Engineer: The target is a bacterial plasmid maintenance system killer protein: MIKSFRCRDTEAFFEGKRVRKFESCAAQAERRLQILDNAKTIHDLMALPSNRFEALAGYRGGQYSIRVNHQWRVCFEWQDADAYNVEIVDYH

The starting antibody Fv is: VH: QLQLQESGPGLVKPSETLTLTCTVSGGSVSSEDSDWVWIRQPPGKGLEWIGHIDDSIKTKYNPSLKSRVTVSVDTSKNQFSLKLNSVAATDTALYYCARIEERDDDRVIDIWGQGTLVTVSS VL: QSALTQPASVSGSPGQSITISCTGTSSDIGLFDYVSWYQQHPGKAPELMIYKVSSRPSGVSDRFSGSKSGNTASLTISGLQAEDEADYYCSSLLILYEEVFGGGTKLTVL

Here is the predicted structure of the unmutated complex.
């Protein structure tokens, strides 16, 4: 379950508000956020091939990502059964 | 229609570097949601995944080969390539290039090249 | 890297049904619904027959079916025909997104 967001745009988008920078990926991003919110374990996210699950390195060490499309990913931290500091990130 | 064709030497000497190229036609190597993979099959044996490269240029390699393998993309030529360093007789195999496609949240190998035989021999 | 275990060979007569097994672990088959099967005729490239345990691509005969129970995936071919004589490979996505193939099963049609 998603428990917190890293940025206000991602939070507003998840709450169903229109966010202009996410308009081109809105349906795909909405789907990935629902997958993240419904996951019970980190293995649920790893088991879905379309997520292209990654453990991130460098300045994002300790974070994970799942794919929205070739440009966008959802980054998050995972603890117990919950996702924290969720952010839609441009990986362009 | 999308087609894949392997090219490269049929014979490589031990300790040298094998370089194979896969030409993509009827589609783009930069296609969204496509990954490009190399798979090999030693004579009379099964299929072995070598590695793949995704549409974000991220690579994944078979751990048993990781220290010797590089997969790369050349978008200007619409190709992707395999480089395998320090080859030995055990690297003799039929080498396939292929496409991984996302289908119903699965990732499947839907298009294969014809395969090219590479023999490692002095 | 985990290995997927397949029988080396299976055989059947025309018109019969046969089943090819693919056994792994909970981390490659048991917990995941993403198992694929490939058919390879001699001298030819493999072809996708089944994905997502039981889904058939367009153009694949409904004589081919897939299932999973526990850590074992199965490919069943009903109404066996001579052209079904080939090698069959299962494949699974590992937790680290590494692809794994089974060792292959040679199907002989008697």
């Amino acid at each position: 379950m998603i428990k917190s967001f890293r940025c206000r745009d991602t939070e507003a988008f998840f709450e169903g508000k229109r966010v202009r920078k996410f308009e081109s990926c809105a349906a795909q991003a909405e789907r990935r956020l629902q997958i993240l919110d419904n996951a019970k374990t980190i293995h649920d996210l790893m088991a879905l091939p379309s997520n292209r699950f990654e453990a991130l390195a460098g300045y994002r060490g300790g974070q994970y990502s799942i794919r929205v499309n070739h440009q966008w990913r959802v980054c998050f931290e995972w603890q117990d059964a919950d996702a924290y500091n969720v952010e839609i990130v441009d990986y362009h | 229609q999308l087609q894949l064709q392997e090219s490269g030497p049929g014979l490589v000497k031990p300790s040298e570097t094998l370089t194979l190229t896969c030409t993509v036609s009827g589609g783009s190597v930069s296609s969204e949601d496509s990954d490009w993979v190399w798979i090999r099959q030693p004579p009379g044996k099964g299929l072995e995944w070598i590695g793949h490269i995704d549409d974000s240029i991220k690579t994944k390699y078979n751990p048993s080969l990781k220290s010797r393998v590089t997969v790369s993309v050349d978008t200007s030529k619409n190709q992707f390539s395999l480089k395998l360093n320090s080859v030995a007789a055990t690297d003799t195999a039929l080498y396939y290039c292929a496409r991984i496609e996302e289908r119903d949240d699965d990732r499947v190998i839907d298009i294969w090249g014809q395969g090219t035989l590479v023999t490692v021999s002095s | 890297q985990s290995a997927l275990t397949q029988p080396a060979s299976v055989s059947g007569s025309p018109g019969q049904s046969i089943t090819i097994s693919c056994t792994g672990t909970s981390s490659d088959i048991g917990l995941f619904d993403y198992v694929s099967w490939y058919q390879q005729h001699p001298g030819k490239a493999p072809e996708l027959m089944i994905y997502k345990v039981s889904s058939r691509p367009s153009g694949v005969s409904d004589r081919f079916s897939g299932s999973k129970s526990g850590n074992t995936a199965s490919l069943t071919i009903s109404g066996l025909q001579a052209e079904d004589e080939a090698d069959y490979y299962c494949s699974s996505l590992l937790i680290l997104y590494e692809e794994v193939f089974g060792g292959g099963t040679k199907l002989t049609v008697l």

Analyst: All structures and binding effects discussed here are computed predictions, not measurements.

Engineer: Numbering runs sequentially along each chain, with H: and L: marking the antibody's heavy and light chains and target residues unprefixed. How does the first round, H:D105->T, H:D106->G and L:I95->V, fare?

Analyst: It ranks far worse than the start, which remains the baseline. H:D105 forms a salt bridge with R31, touches L48 and hydrogen-bonds to S50. H:D106 only grazes P49, and L:I95 rests on M46. The variant cannot be placed reliably on the target. Losing the charge beside R31 is a plausible cause, but the changes are not separated.

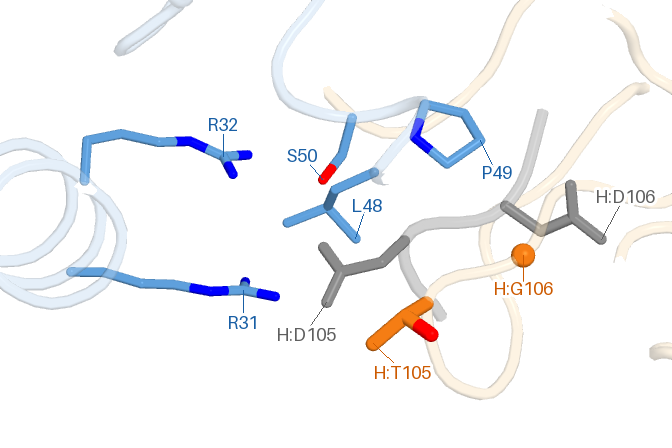
H:D105->T and H:D106->G near R31, P49 and S50, with old side chains gray, new ones orange and target residues blue. The close-ups each come from a single predicted structure, whose polar contacts are dashed; some don't hold up in repeat predictions, and the text doesn't count them.

Engineer: What about H:D54->S, L:L31->D and L:Y97->N?

Analyst: That ranks better and becomes the baseline. L:D31 touches H43, where leucine had no lasting contact, while H:S54 skims R52 as aspartate did. L:N97 stays against R52 but gives up tyrosine's other packing and its hydrogen bonds to the backbone of M46, L48 and F53. Elsewhere, H:E32 gains a salt bridge with R67, and H:E102 with R52. These pairings may outweigh the losses, though no single change can take the credit.

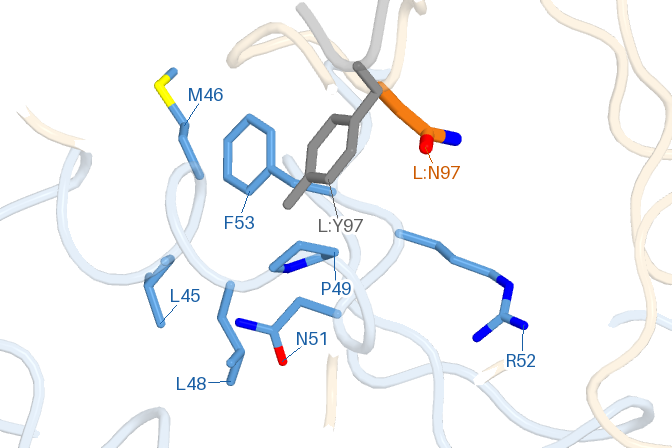
L:Y97->N beside target M46, L48, R52 and F53.

Engineer: And L:L93->Y on its own?

Analyst: It is predicted to be harmless, ranking about the same, and is not kept. Either side chain lies against P49, so the ring appears to fit without finding a new partner. Meanwhile, H:E32 loses its salt bridge with R67 and its hydrogen bond to the H70 backbone.

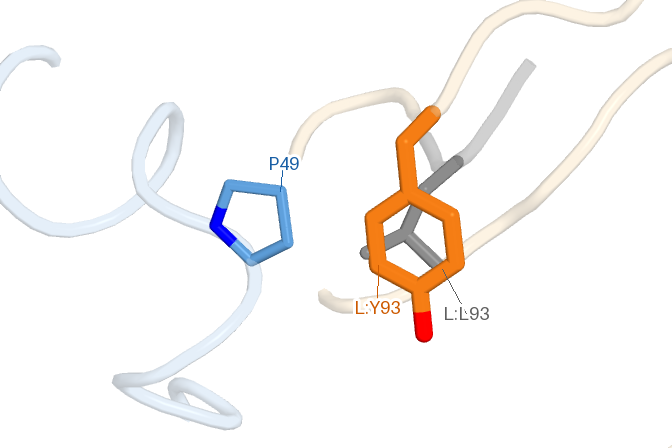
L:L93->Y beside target P49.

Engineer: What happens with H:D33->Y, H:D105->F and L:Y34->W?

Analyst: Predicted affinity decreases sharply, so the baseline stands. The aspartates H:D33 and H:D105 pair with R67 and R31 respectively, and L:Y34 covers A47, L48 and P49. No trustworthy arrangement emerges for the variant. Replacing small acids with bulky rings probably sacrifices charge pairing, and tryptophan may add crowding.

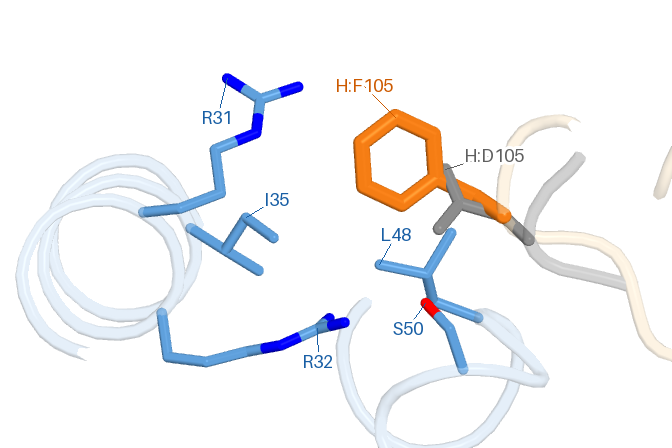
H:D105->F near target R31, L48 and S50.

Engineer: How do H:S54->L and L:Y34->V do?

Analyst: The pair ranks far worse and is dropped. H:S54 has little contact with R52, whereas L:Y34 lies across A47 to P49. The new contacts are too uncertain to describe. Valine may be too short to replace the ring, or leucine may sit poorly beside the charged R52.

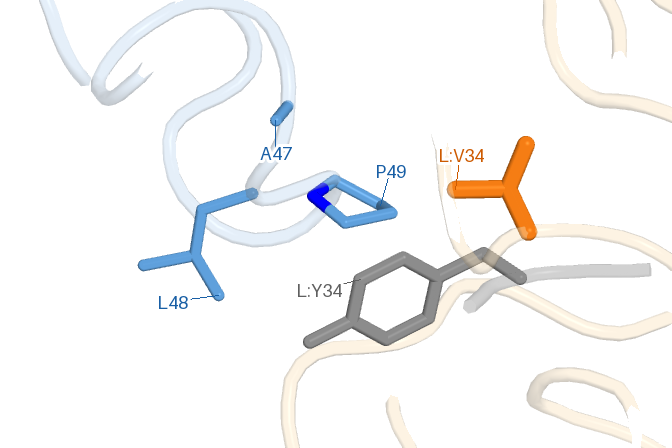
L:Y34->V beside target A47, L48 and P49.

Engineer: What does L:Y34->H do alone?

Analyst: It is predicted to be harmful, so tyrosine stays. Histidine keeps the P49 contact and hydrogen-bonds to the A47 backbone, but no longer packs against A47 or L48. This suggests that covering the nonpolar patch is worth more than adding that polar bond.

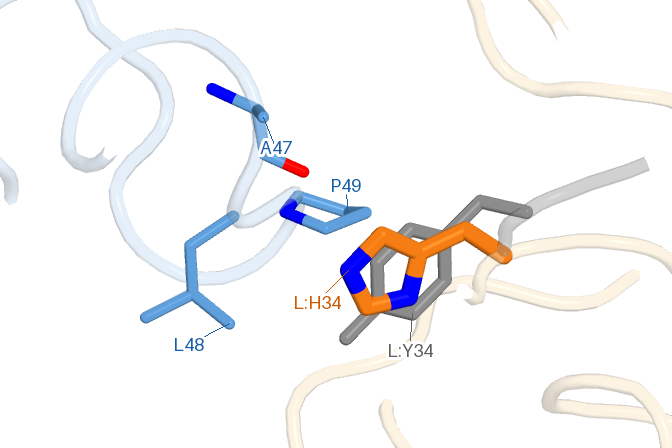
L:Y34->H beside target A47, L48 and P49.

Engineer: The next round combines H:E32->N, H:D106->L and L:L93->I. What is the result?

Analyst: By the model, this variant is far less likely to bind, and it is set aside. H:E32 pairs with R67 and hydrogen-bonds to H70, while P49 meets L:L93 and, faintly, H:D106. With no dependable structure for the variant, the cause is open. Asparagine is shorter than glutamate and uncharged, which makes that change a reasonable suspect.

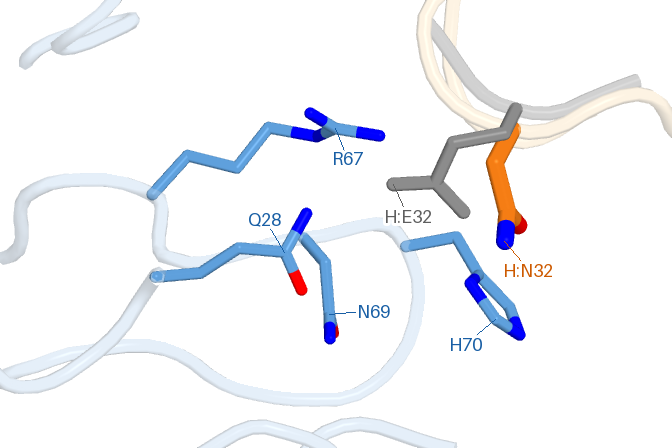
H:E32->N near target R67, N69 and H70.

Engineer: How about H:K58->R?

Analyst: Predicted affinity increases, and arginine joins the baseline. Both side chains form a salt bridge with E54 and lean on R73 and Y91, despite sharing R73's positive charge. The contacts therefore don't explain the gain. Arginine's flat, spread-out charged group may simply suit this site better.

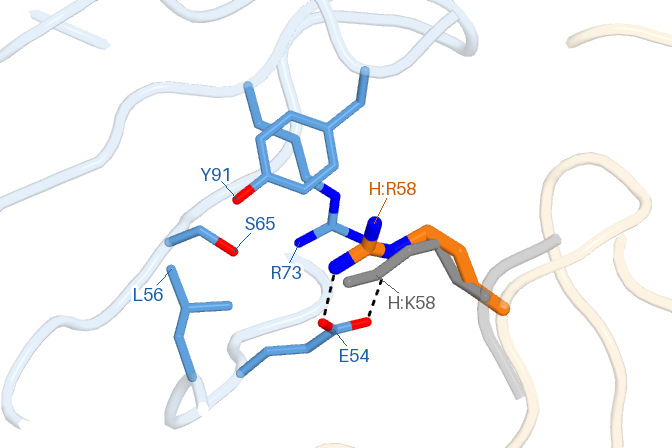
H:K58->R among target E54, R73 and Y91.

Engineer: What comes of L:L93->Y together with L:E99->I?

Analyst: The combination is predicted to be helpful, and both carry forward. L:Y93 meets P49 as leucine did, and neither residue at L:99 holds a target contact. Nearby, L:N97 gains a hydrogen bond to the F53 backbone. Since tyrosine alone was neutral on an earlier baseline, isoleucine may help indirectly by settling the loop, perhaps in concert with it.

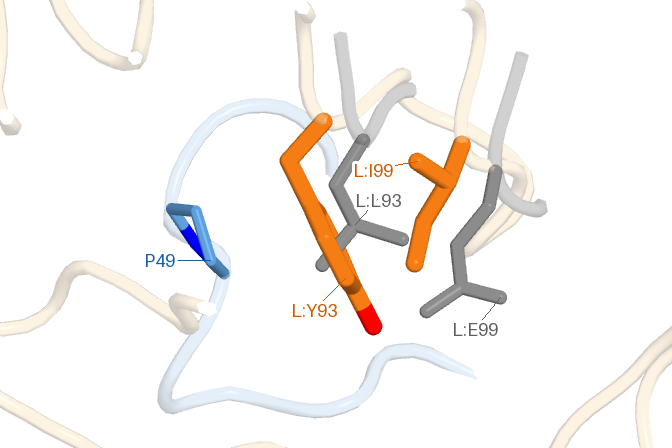
L:L93->Y and L:E99->I with target P49.

Engineer: And L:F32->Y with L:Y34->F?

Analyst: Predicted affinity is essentially unchanged, and so the baseline stays. The ring at L:32 still touches A47, and the ring at L:34 still covers L48 and P49. H:D33 gains a salt bridge with R67 and L:I95 reaches A47, without net benefit. The rings seem to matter more than their hydroxyls.

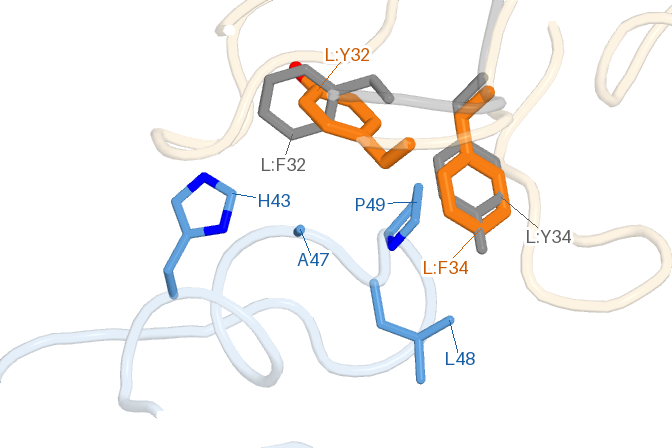
L:Y34->F and L:F32->Y near target A47, L48 and P49.

Engineer: Where do H:S54->D, H:I57->G and H:R58->K land?

Analyst: They rank worse and are not adopted. Lysine here only touches E54, without arginine's salt bridge or its packing against R73 and Y91. H:54 still just brushes R52, and H:57 has no steady contact either way. H:E32 loses its N69 contact and its backbone hydrogen bond to R67, although H:D33 gains a bridge to R67. The losses at H:58 probably contribute, and glycine could also loosen the loop.

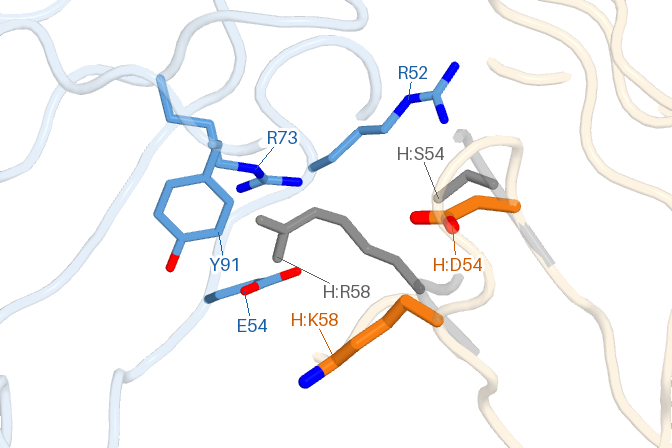
H:R58->K and H:S54->D near target R52, E54, R73 and Y91.

Engineer: What about H:E32->S, H:D106->L and H:R107->Y?

Analyst: These are predicted to be very harmful, so the baseline holds. Serine keeps the backbone hydrogen bond to R67 and still touches H70, but loses the salt bridge, the N69 contact and the hydrogen bonds to H70. H:L106 remains marginal, and H:Y107 rests on P49 and R52 as arginine did. The light chain gains contacts at M46 and A47, while some packing against L48 and S50 disappears. Losing glutamate's network is the likeliest explanation, though it is not isolated.

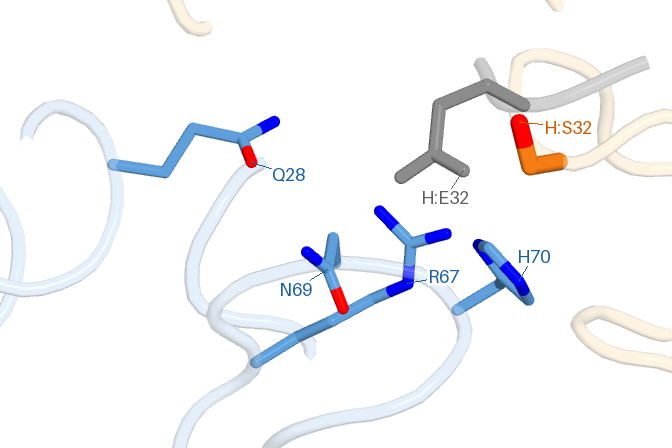
H:E32->S near target R67, N69 and H70.

Engineer: How does L:L96->D compare?

Analyst: It ranks about level with the baseline and is not retained. Leucine hardly reaches M46, and aspartate makes no lasting contact, so this side chain appears to contribute little.

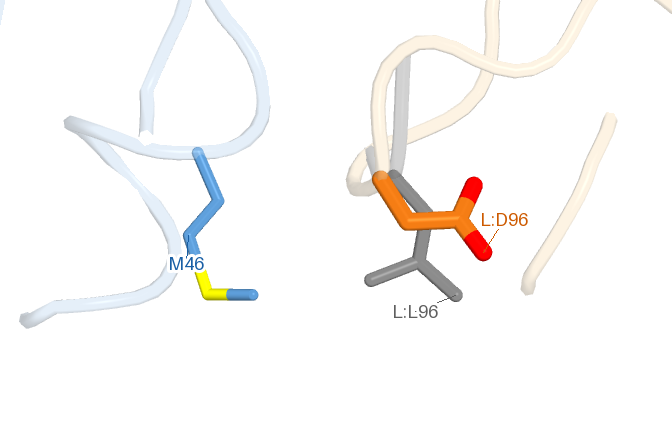
L:L96->D near target M46.

Engineer: What follows from H:D105->L, H:R107->Y and L:F32->H?

Analyst: Predicted affinity decreases greatly, and none is kept. H:L105 touches R31 and L48 but loses the salt bridge and the hydrogen bonds to S50. L:H32 lets go of A47. H:Y107 adds an S50 contact and a hydrogen bond to R52, and removes a like charge there, yet the set still suffers. As in the other rounds replacing H:D105, the missing acid is a likely cause, though other changes always accompany it.

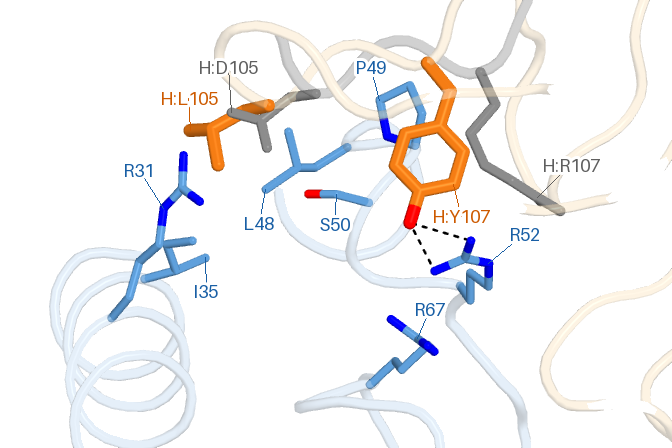
H:D105->L and H:R107->Y near target R31, L48, S50 and R52.

Engineer: And H:R58->I, L:F32->T and L:N97->E?

Analyst: The model makes this design less likely to bind, leaving the baseline in place. Isoleucine touches E54 but cannot pair with its charge, and it misses R73 and Y91. Threonine loses A47, and L:E97 stays on R52 without the bond to the F53 backbone. Any of these losses could contribute.

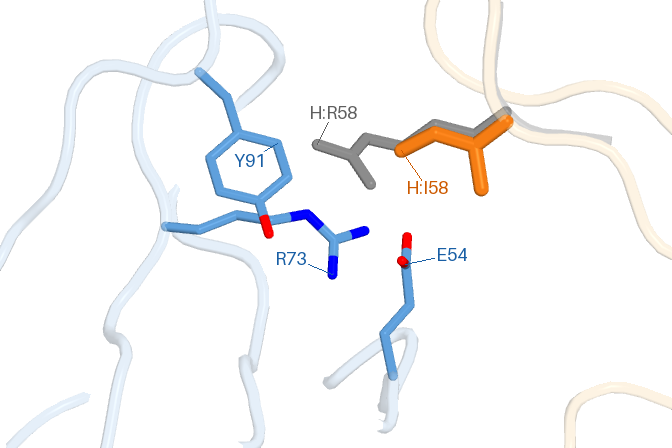
H:R58->I near target E54, R73 and Y91.

Engineer: How do H:R58->K and L:Y93->L fare?

Analyst: They rank worse and are discarded. Lysine keeps the E54 salt bridge and the Y91 contact but no longer lies against R73, while leucine still meets P49. This fits the earlier preference for arginine, although L:93 may share responsibility.

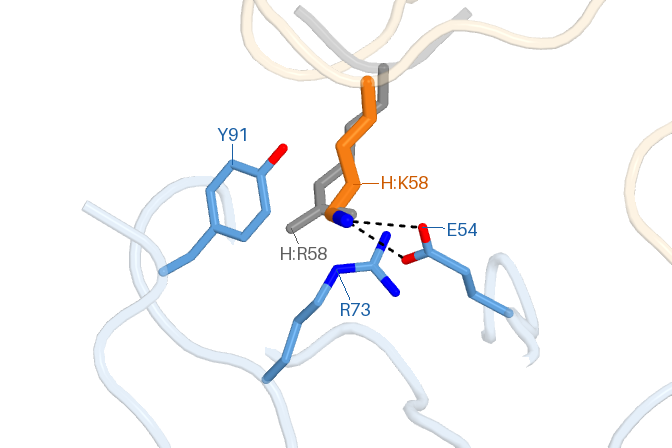
H:R58->K beside target E54, R73 and Y91.

Engineer: Which design is best overall?

Analyst: The one carrying H:D54->S, H:K58->R, L:L31->D, L:L93->Y, L:Y97->N and L:E99->I. It ranks far better than the start, with moderate confidence in its predicted interface.

Its sequence is: VH: QLQLQESGPGLVKPSETLTLTCTVSGGSVSSEDSDWVWIRQPPGKGLEWIGHISDSIRTKYNPSLKSRVTVSVDTSKNQFSLKLNSVAATDTALYYCARIEERDDDRVIDIWGQGTLVTVSS VL: QSALTQPASVSGSPGQSITISCTGTSSDIGDFDYVSWYQQHPGKAPELMIYKVSSRPSGVSDRFSGSKSGNTASLTISGLQAEDEADYYCSSYLILNEIVFGGGTKLTVL

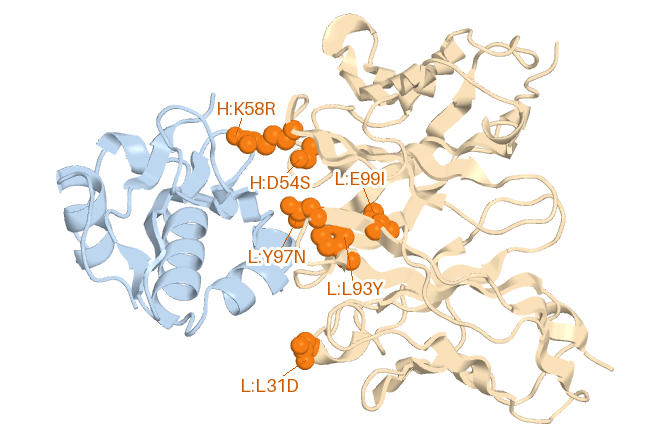
The final complex, with the target pale blue, the binder pale orange and side chains that differ from the start as orange spheres.

Engineer: What does this target want from a binder?

Analyst: The predictions favor heavy-chain acids facing its arginines: H:D105 at R31, H:E32 and H:D55 at R67, and H:D35 and H:E102 at R52. They prefer arginine at H:58, against E54, R73 and Y91. On the light chain, they favor nonpolar cover for M46 to P49, from six-membered rings at L:32 and L:34 together with L:Y93 and L:I95, while L:N97 bonds to the F53 backbone.

They argue against histidine at L:34 and, from combined changes only, against removing the acids at H:32 or H:105 or putting smaller side chains at L:32 or L:34. In these models, an extra hydrogen bond does not make up for lost charge pairing or lost cover of the nonpolar patch.